Reshaping a minibinder interface against a DUF5348 protein

The target is a DUF5348 domain-containing protein from Paenibacillus, or possibly one domain of it: MLTMGNSMSYDAGLDRWIVDLGDGSDYPLHCGDSISIFITNTFIRFRIEYDREWHICIGNVKFNLRKQARYTVRM

The starting design is a 93-residue minibinder: NEEEEAEEADEDDIERLKRDLERLMKLARKYAREVGDDEFEEDYLEDNLEQFKEAAKNMKGADKSQIIQLAALLKLDIQLEIDYLAEKIKELQ

Here is the predicted structure of the unmutated complex.
């Protein structure tokens, strides 16, 4: 994890994905936000939406994120 | 460039990705059984795999890079689950 990015994790108490901004503050994601997730060796841009649960969306496809994971992201 | 190459190999590459994902899921299921129960994350991965298969079936040329991106994300998440389960198996030994 040597790329420039922010840590993102799921907060079960808030039912929300939280991006740690690195300056002591957090950004909770909102429905309709776009976020780039580091996958293998590159950042890939997704739209995130909430419909009963959080999903990433590409076209008409909805994937759930792994709530146990800690992703490296860019806003 | 990569889009042109991916387009010419779309069906072969997408089918290979599908087989790779199915193989990884089979391993995850095996490890989950060894831990002694189905994990909630395994059920979510099954749903994502089915969504990937549906998306790949309806793919148009303009969406092929998105399908590859979905496969990459799903592969990462399945591998993370396999790694988690492998550590749990080691703790039970």
């Amino acid at each position: 994890m040597l790329t420039m990015g922010n840590s993102m994790s799921y907060d079960a108490g808030l039912d929300r994905w939280i991006v740690d901004l690195g300056d002591g503050s957090d950004y909770p994601l909102h429905c309709g936000d776009s976020i780039s997730i580091f996958i293998t060796n590159t950042f890939i841009r997704f739209r995130i939406e909430y419909d009963r649960e959080w999903h990433i969306c590409i076209g008409n496809v909805k994937f759930n994120l792994r709530k146990q994971a800690r992703y490296t992201v860019r806003m | 460039n990569e889009e042109e190459e991916a387009e010419e190999a779309d069906e072969d590459d997408i089918e290979r990705l599908k087989r790779d994902l199915e193989r990884l899921m089979k391993l995850a299921r095996k490890y989950a059984r060894e831990v002694g129960d189905d994990e909630f994350e395994e059920d979510y991965l099954e749903d994502n795999l089915e969504q990937f298969k549906e998306a790949a079936k309806n793919m148009k040329g303009a969406d092929k890079s998105q399908i590859i991106q979905l496969a990459a994300l799903l592969k990462l998440d399945i591998q993370l689950e396999i790694d988690y389960l492998a550590e749990k198996i080691k703790e039970l030994q």

The target site lies on strands bearing the hydrophobic residues Ile39, Ile44, Phe46, Ile56, Ile58, Val61, Phe63 and Tyr71, beside loops that carry Glu53, Asn64, Arg66 and Gln68. The binder meets it mainly through helices 2 and 3. All structures and outcomes here are predictions from a model, untested in the laboratory. Each variant is made by mutating the best design so far and is compared with it.

1. Gln69 to Asp and Leu74 to Asp give a variant that ranks far worse and is discarded. In helix 3, Gln69 lies against target Ile44 and Leu74 against target Phe63; after the change, the model finds no reliable binding position. Short, charged side chains probably suit these nonpolar neighbors poorly, since burying a carboxylate strips it of water.

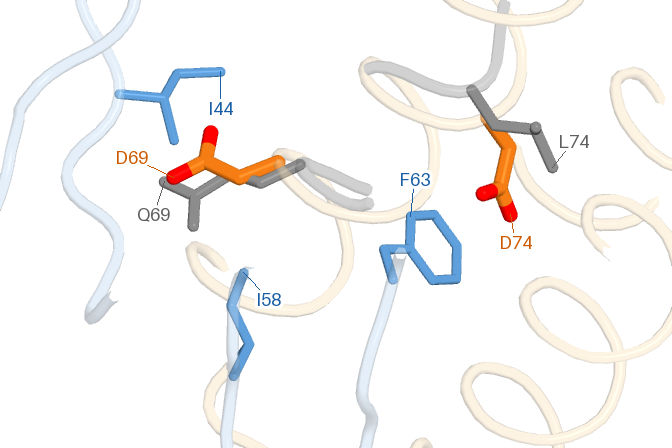
Gln69 to Asp and Leu74 to Asp, overlaid on the earlier pose near target Ile44, Ile58 and Phe63, with old side chains gray, new ones orange and target residues blue. Throughout, dashed lines are the polar contacts of just the one model drawn; the text follows the consensus of the predictions, so the two can differ.

2. With Asn48 to Asp and Ala72 to Leu, the design is far more likely to bind, by the model. Asp48 in helix 2 keeps the contact with target Phe63 and the hydrogen bond to the backbone of target Asn64, and adds another to Asn64. In helix 3, Ala72 only grazes target Ile39, whereas the longer leucine reaches target Ile44. Either the added polar bond or the added hydrophobic cover could explain the gain, and both mutations are carried forward.

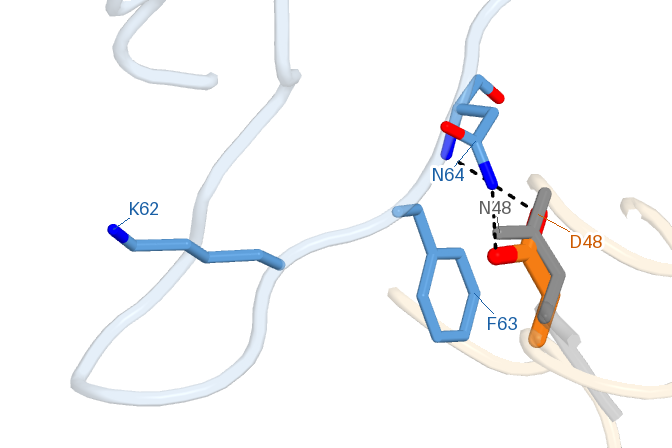
Asn48 to Asp, beside target Lys62, Phe63 and Asn64.

3. Phe40 to Trp with Gln69 to Lys ranks better, and both are kept. Loop position 40 has no lasting target contact with either ring. Gln69 by now touches target Ile44 and Ile58, while lysine touches only Ile44. Elsewhere, binder Leu45 meets target Arg66, and binder Gln51 gains target Val61 and a hydrogen bond to the backbone of target Lys62, although Asp48 loses its extra bond. The benefit may be indirect, as the mutated residues' own contacts do not explain it.

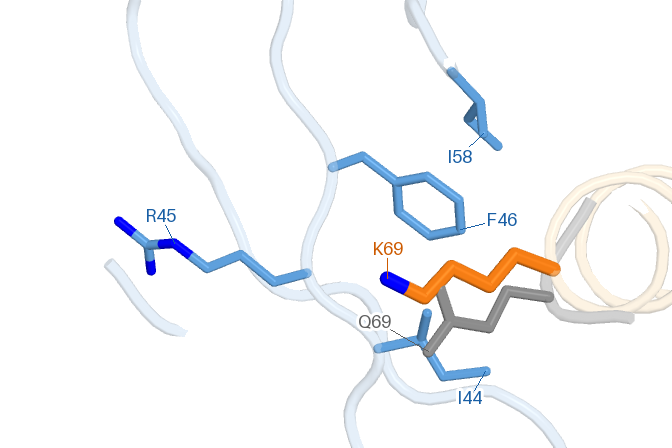
Gln69 to Lys, with target Ile44, Arg45, Phe46 and Ile58.

4. Leu45 to Ile and Gln51 to Tyr, both in helix 2, are far inferior by the score and are dropped. Isoleucine still rests on target Arg66 and tyrosine on target Val61, but the hydrogen bond from position 51 to the target backbone disappears. Binder Tyr44 also loses its bond to target Glu53, and binder Leu70 leaves target Ile58. The ring may be unable to stand in for glutamine's flexible amide, though the branched isoleucine could also disturb the helix.

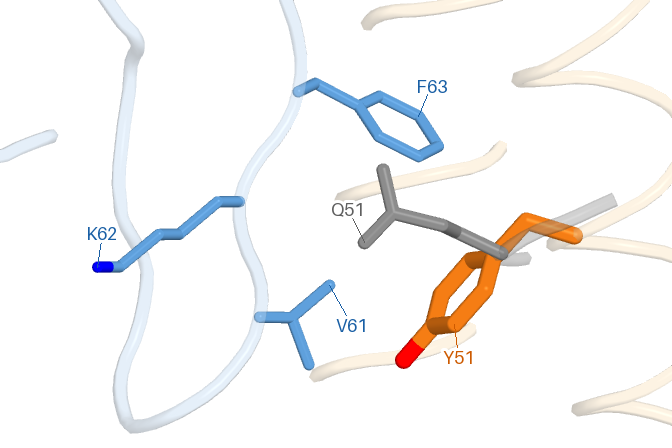
Gln51 to Tyr, next to target Val61, Lys62 and Phe63.

5. Leu45 to Phe together with Glu81 to Asp is predicted to weaken binding greatly, so neither is retained. Phenylalanine stays against target Arg66, but the salt bridge from Glu81 in helix 3 to that arginine is lost. Aspartate has the same charge and is one carbon shorter, which suggests that reach matters here. Hydrogen bonds from binder Tyr44 and Asp48 to the target also vanish.

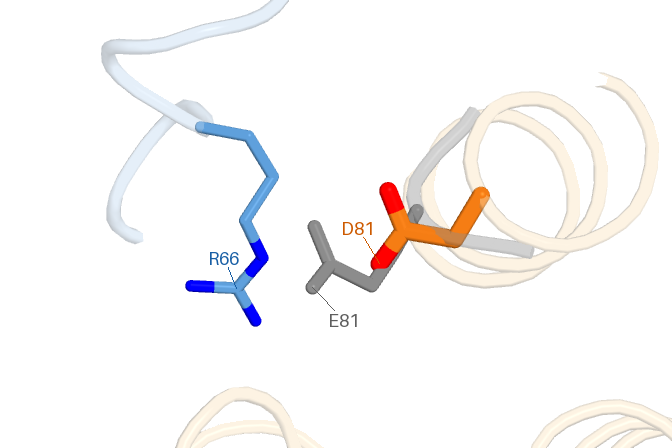
Glu81 to Asp, with target Arg66.

6. A variant with Leu76 to Glu and Asp77 to Gln ranks far worse and is set aside. Leu76 in helix 3 covers target Ile39 and Tyr71, while glutamate makes no stable contact. Gln77 preserves the hydrogen bond to Tyr71 but no longer lies against target Arg66. The loss of hydrophobic cover and the removal of a negative charge near the arginine are both plausible causes.

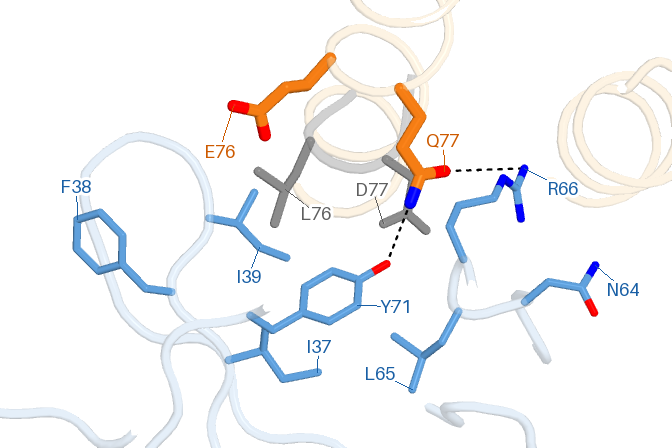
Leu76 to Glu and Asp77 to Gln, among target Ile37, Ile39, Arg66 and Tyr71.

7. Leu70 to Lys and Leu73 to Gln make the design far less likely to bind, by the model, and are rejected. These helix 3 leucines sit at the center of the interface, Leu70 on target Ile58, Val61 and Phe63, and Leu73 on target Ile39, Phe46, Ile56 and Phe63. The variant cannot be placed with confidence, probably because this surface offers charged and polar groups nothing in exchange for water.

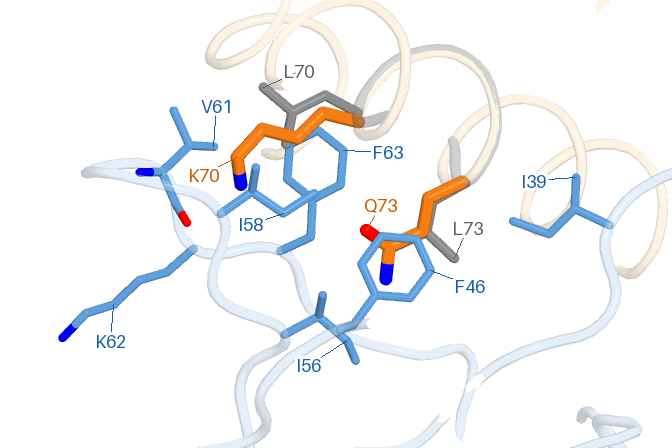
Leu70 to Lys and Leu73 to Gln, overlaid on the earlier pose, with target Ile39, Phe46, Ile56, Ile58, Val61 and Phe63.

8. Leu76 to His with Leu80 to Lys is inferior by the score and is not kept. Histidine holds on to target Ile39 but loses target Tyr71. One helical turn along, Lys80 trades the leucine's contacts with target Ala69 and Tyr71 for a hydrogen bond to the backbone of target Arg70. That bond apparently does not make up for taking both leucines off the tyrosine.

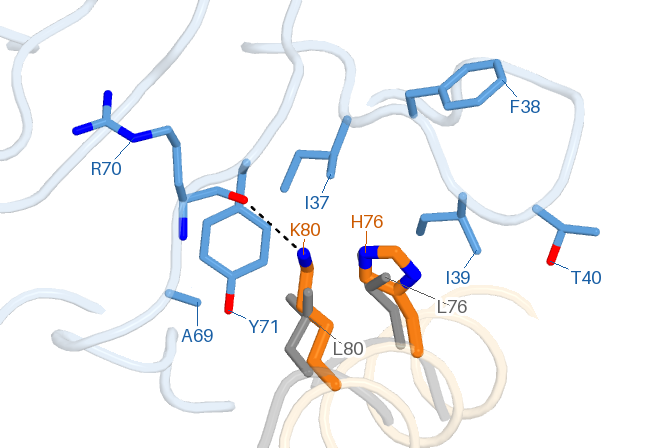
Leu76 to His and Leu80 to Lys, near target Ile39, Ala69, Arg70 and Tyr71.

9. Leu70 to His and Leu76 to Asp rank far worse, leaving the best design so far unchanged. No dependable complex is predicted. The mutations put a polar ring where leucine covers target Ile58, Val61 and Phe63, and a charge where leucine covers target Ile39 and Tyr71. Either could plausibly spoil the hydrophobic face of helix 3.

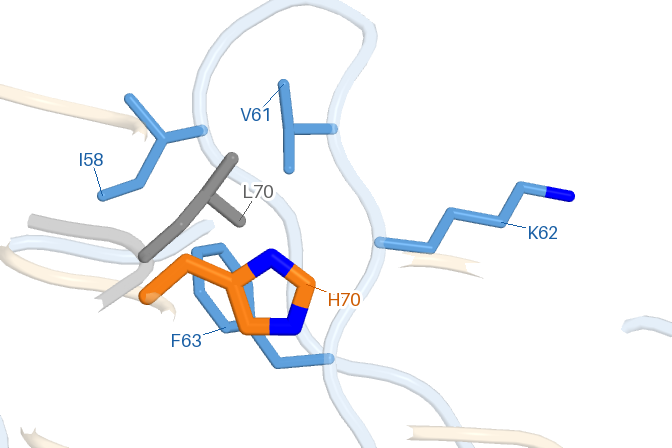
Leu70 to His, facing target Ile58, Val61, Lys62 and Phe63.

10. Leu73 to Thr with Glu81 to Leu is predicted to weaken binding sharply and is discarded. Threonine brings a hydroxyl to the hydrophobic patch around target Phe46 and Ile56, while leucine at 81 cannot form the salt bridge to target Arg66. The binding position becomes uncertain, perhaps because both sites lose their chemical match.

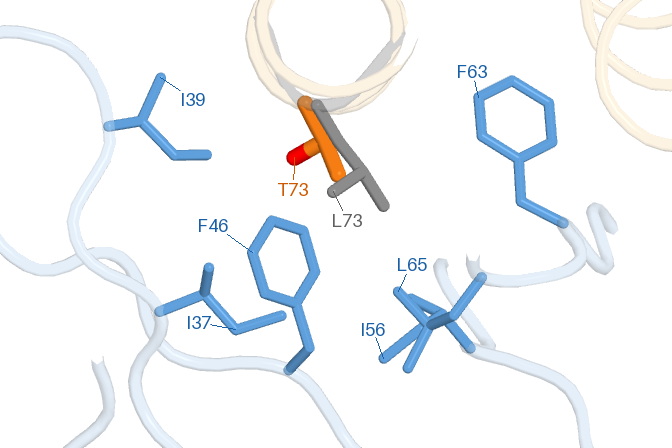
Leu73 to Thr, overlaid on the earlier pose, with target Ile37, Ile39, Phe46, Ile56, Phe63 and Leu65.

11. Ala62 to Phe and Leu73 to Val are superior by the score, and this variant becomes the best design so far. Ala62, in a binder loop, makes no lasting contact, but phenylalanine reaches target Ile58 and Val61. Val73 keeps the leucine's partners, target Ile39, Phe46, Ile56 and Phe63, and binder Lys69 now touches Ile58. The new ring may supply the gain, although it is not tried alone. Valine is shaped like threonine but lacks the hydroxyl, which suggests that position 73 accepts a smaller residue if it is nonpolar.

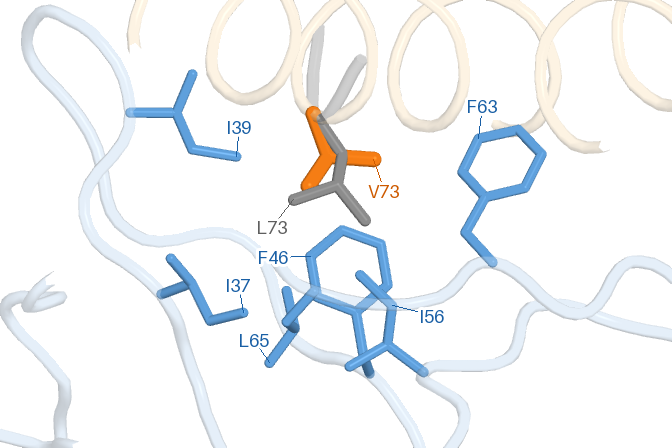
Leu73 to Val, with target Ile37, Ile39, Phe46, Ile56, Phe63 and Leu65.

12. Gln66 to Met with Tyr84 to Phe ranks far worse, and neither helix 3 mutation goes forward. Methionine lies against target Ile58, as glutamine does, while Phe84 only brushes target Gln68, on which the tyrosine rests. The tyrosine hydroxyl may suit this polar edge, but such small contact changes do not account for so large a drop.

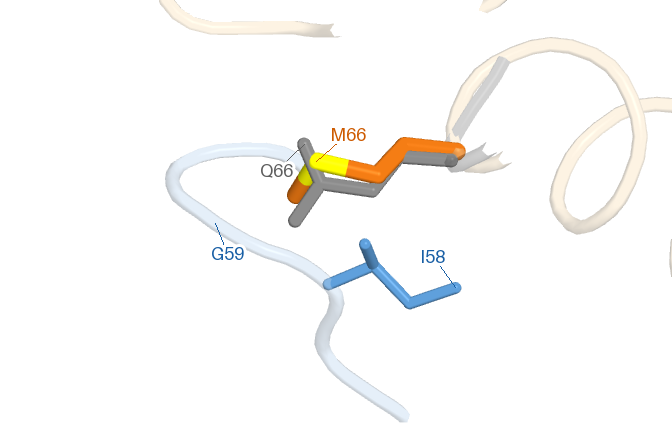
Gln66 to Met, beside target Ile58 and Gly59.

13. Tyr44 to Leu and Asp48 to Phe yield a variant that is far inferior by the score and is dropped. In helix 2, Tyr44 lies on target Glu53 and Asn64 and hydrogen-bonds to the former, while Asp48 bonds to the Asn64 backbone. Neither new side chain can form hydrogen bonds, which may be why the model no longer settles on a position for the binder.

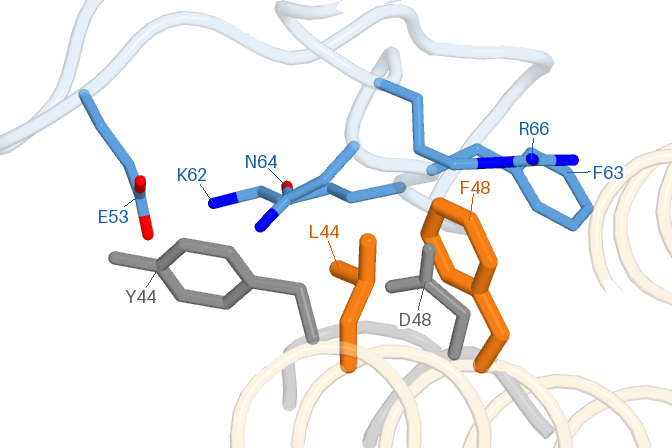
Tyr44 to Leu and Asp48 to Phe, with target Glu53, Phe63, Asn64 and Arg66.

14. After Asp48 to Ala and Asp77 to Gln, the design is far less likely to bind, by the model, and the pair is rejected. Alanine cannot reproduce the side-chain bond to the backbone of target Asn64, and glutamine removes the charge beside target Arg66. No reliable complex emerges. Gln77 also appears in variant 6, which casts suspicion on it without isolating its effect.

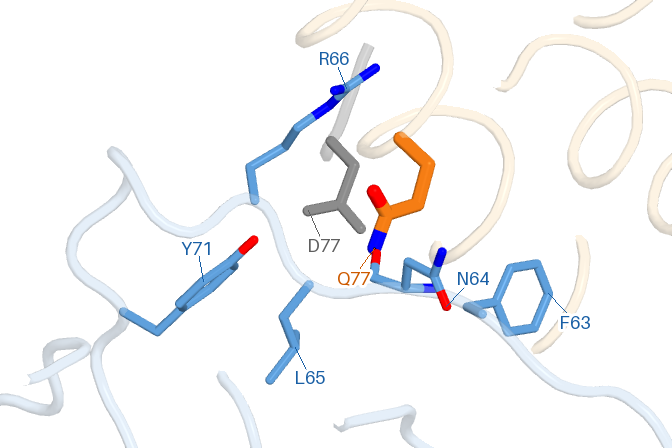
Asp77 to Gln, near target Phe63, Asn64, Leu65, Arg66 and Tyr71.

15. Tyr44 to Lys with Leu76 to His ranks about the same, so the best design so far stays in place. Lysine replaces the hydrogen bond to target Glu53 with a salt bridge and still touches target Asn64. His76 again keeps target Ile39 and loses Tyr71, and binder Asp43, Leu72 and Val73 lose contact with target Arg66, Ile44 and Ile56, respectively. Both mutations may be tolerated, or their effects may cancel. The result hints that Lys80 contributes to the decline in variant 8.

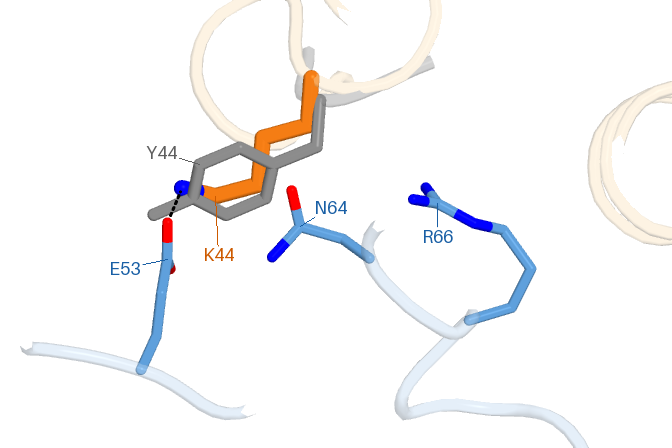
Tyr44 to Lys, with target Glu53, Asn64 and Arg66.

16. Lys69 to Arg and Leu72 to Ile rank far worse and are not adopted. Both original residues lie on target Ile44, with Lys69 also on target Ile58, and the variant has no trustworthy placement. Charge and hydrophobicity are conserved, so shape may be responsible: arginine has a broader tip, and isoleucine branches closer to the helix backbone.

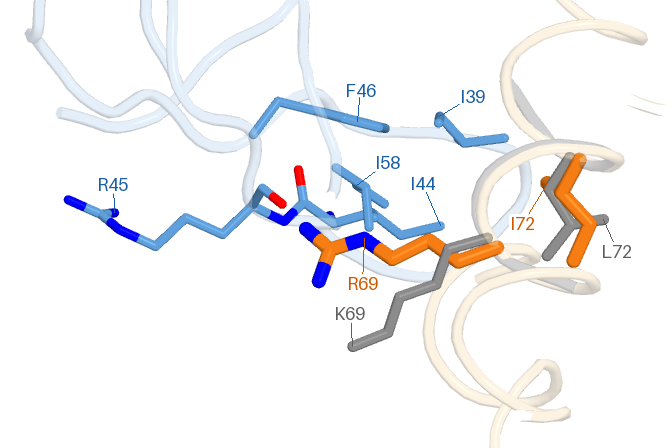
Lys69 to Arg and Leu72 to Ile, overlaid on the earlier pose, with target Ile39, Ile44, Phe46 and Ile58.

17. Gln66 to Val with Tyr84 to Asn is predicted to weaken binding greatly and is set aside. The model cannot place the variant with confidence, and the shorter side chains may fail to reach target Ile58 and Gln68. As in variant 12, these positions change together, so it remains unknown which is the more sensitive.

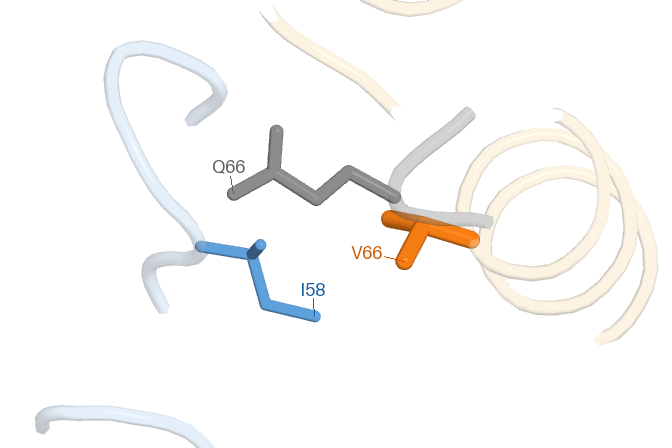
Gln66 to Val, next to target Ile58.

18. Leu45 to Lys and Lys69 to Leu prove far inferior by the score and are discarded. Lysine at 45 puts a positive charge where leucine rests on target Arg66, which may cause repulsion. Leucine at 69 seems chemically suited to target Ile44 and Ile58, but with no reliable complex to inspect, its part is unclear.

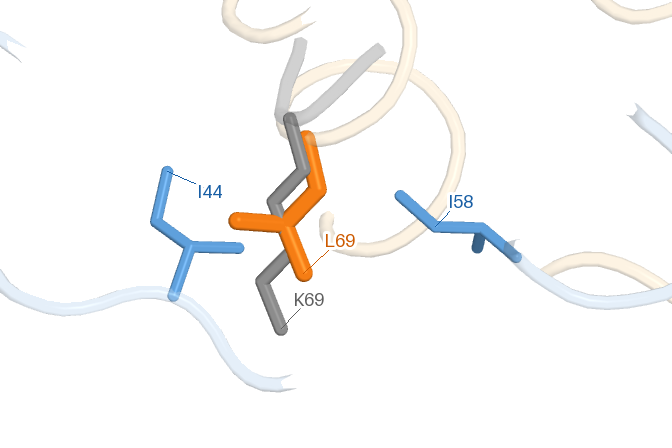
Lys69 to Leu, with target Ile44 and Ile58.

The best design overall is variant 11, which carries Phe40 to Trp, Asn48 to Asp, Ala62 to Phe, Gln69 to Lys, Ala72 to Leu and Leu73 to Val. It ranks far better than the starting design, and its interface is predicted with confidence.

The final sequence is: NEEEEAEEADEDDIERLKRDLERLMKLARKYAREVGDDEWEEDYLEDDLEQFKEAAKNMKGFDKSQIIKLALVLKLDIQLEIDYLAEKIKELQ

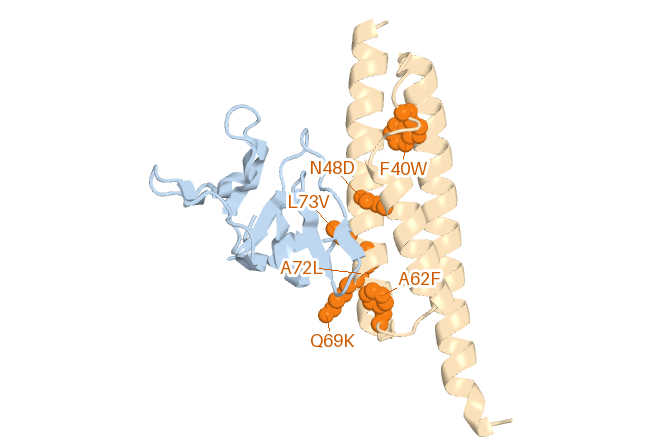
The final complex, with the target pale blue, the binder pale orange and the side chains that differ from the start as orange spheres.

Against this target, the predictions favor a hydrophobic center with well-matched polar groups around it. Binder Leu70, Val73 and Leu74 cover target Phe63 and its nonpolar neighbors. Phe62 and Leu72 extend that cover over target Ile58, Val61 and Ile44, while Leu76 and Leu80 rest on target Tyr71.

At the rim, the favored binder has Asp48 and Gln51 bonding to the target backbone at Asn64 and Lys62, and a hydrogen-bond donor at 44, tyrosine or possibly lysine, for target Glu53. Target Arg66 is best met by binder Leu45 and the acidic Asp43, Asp77 and Glu81, with Asp77 also bonding to target Tyr71. Binder Gln66, Lys69 and Tyr84 fare better than the replacements tried.

The predictions argue against polar residues at binder positions 70 and 73, acids at 74 and 76, a shorter or uncharged residue at 81, and nonpolar residues at 48. Even conservative mutations can accompany large losses. Because every variant changes two residues, these preferences for individual positions remain inferences.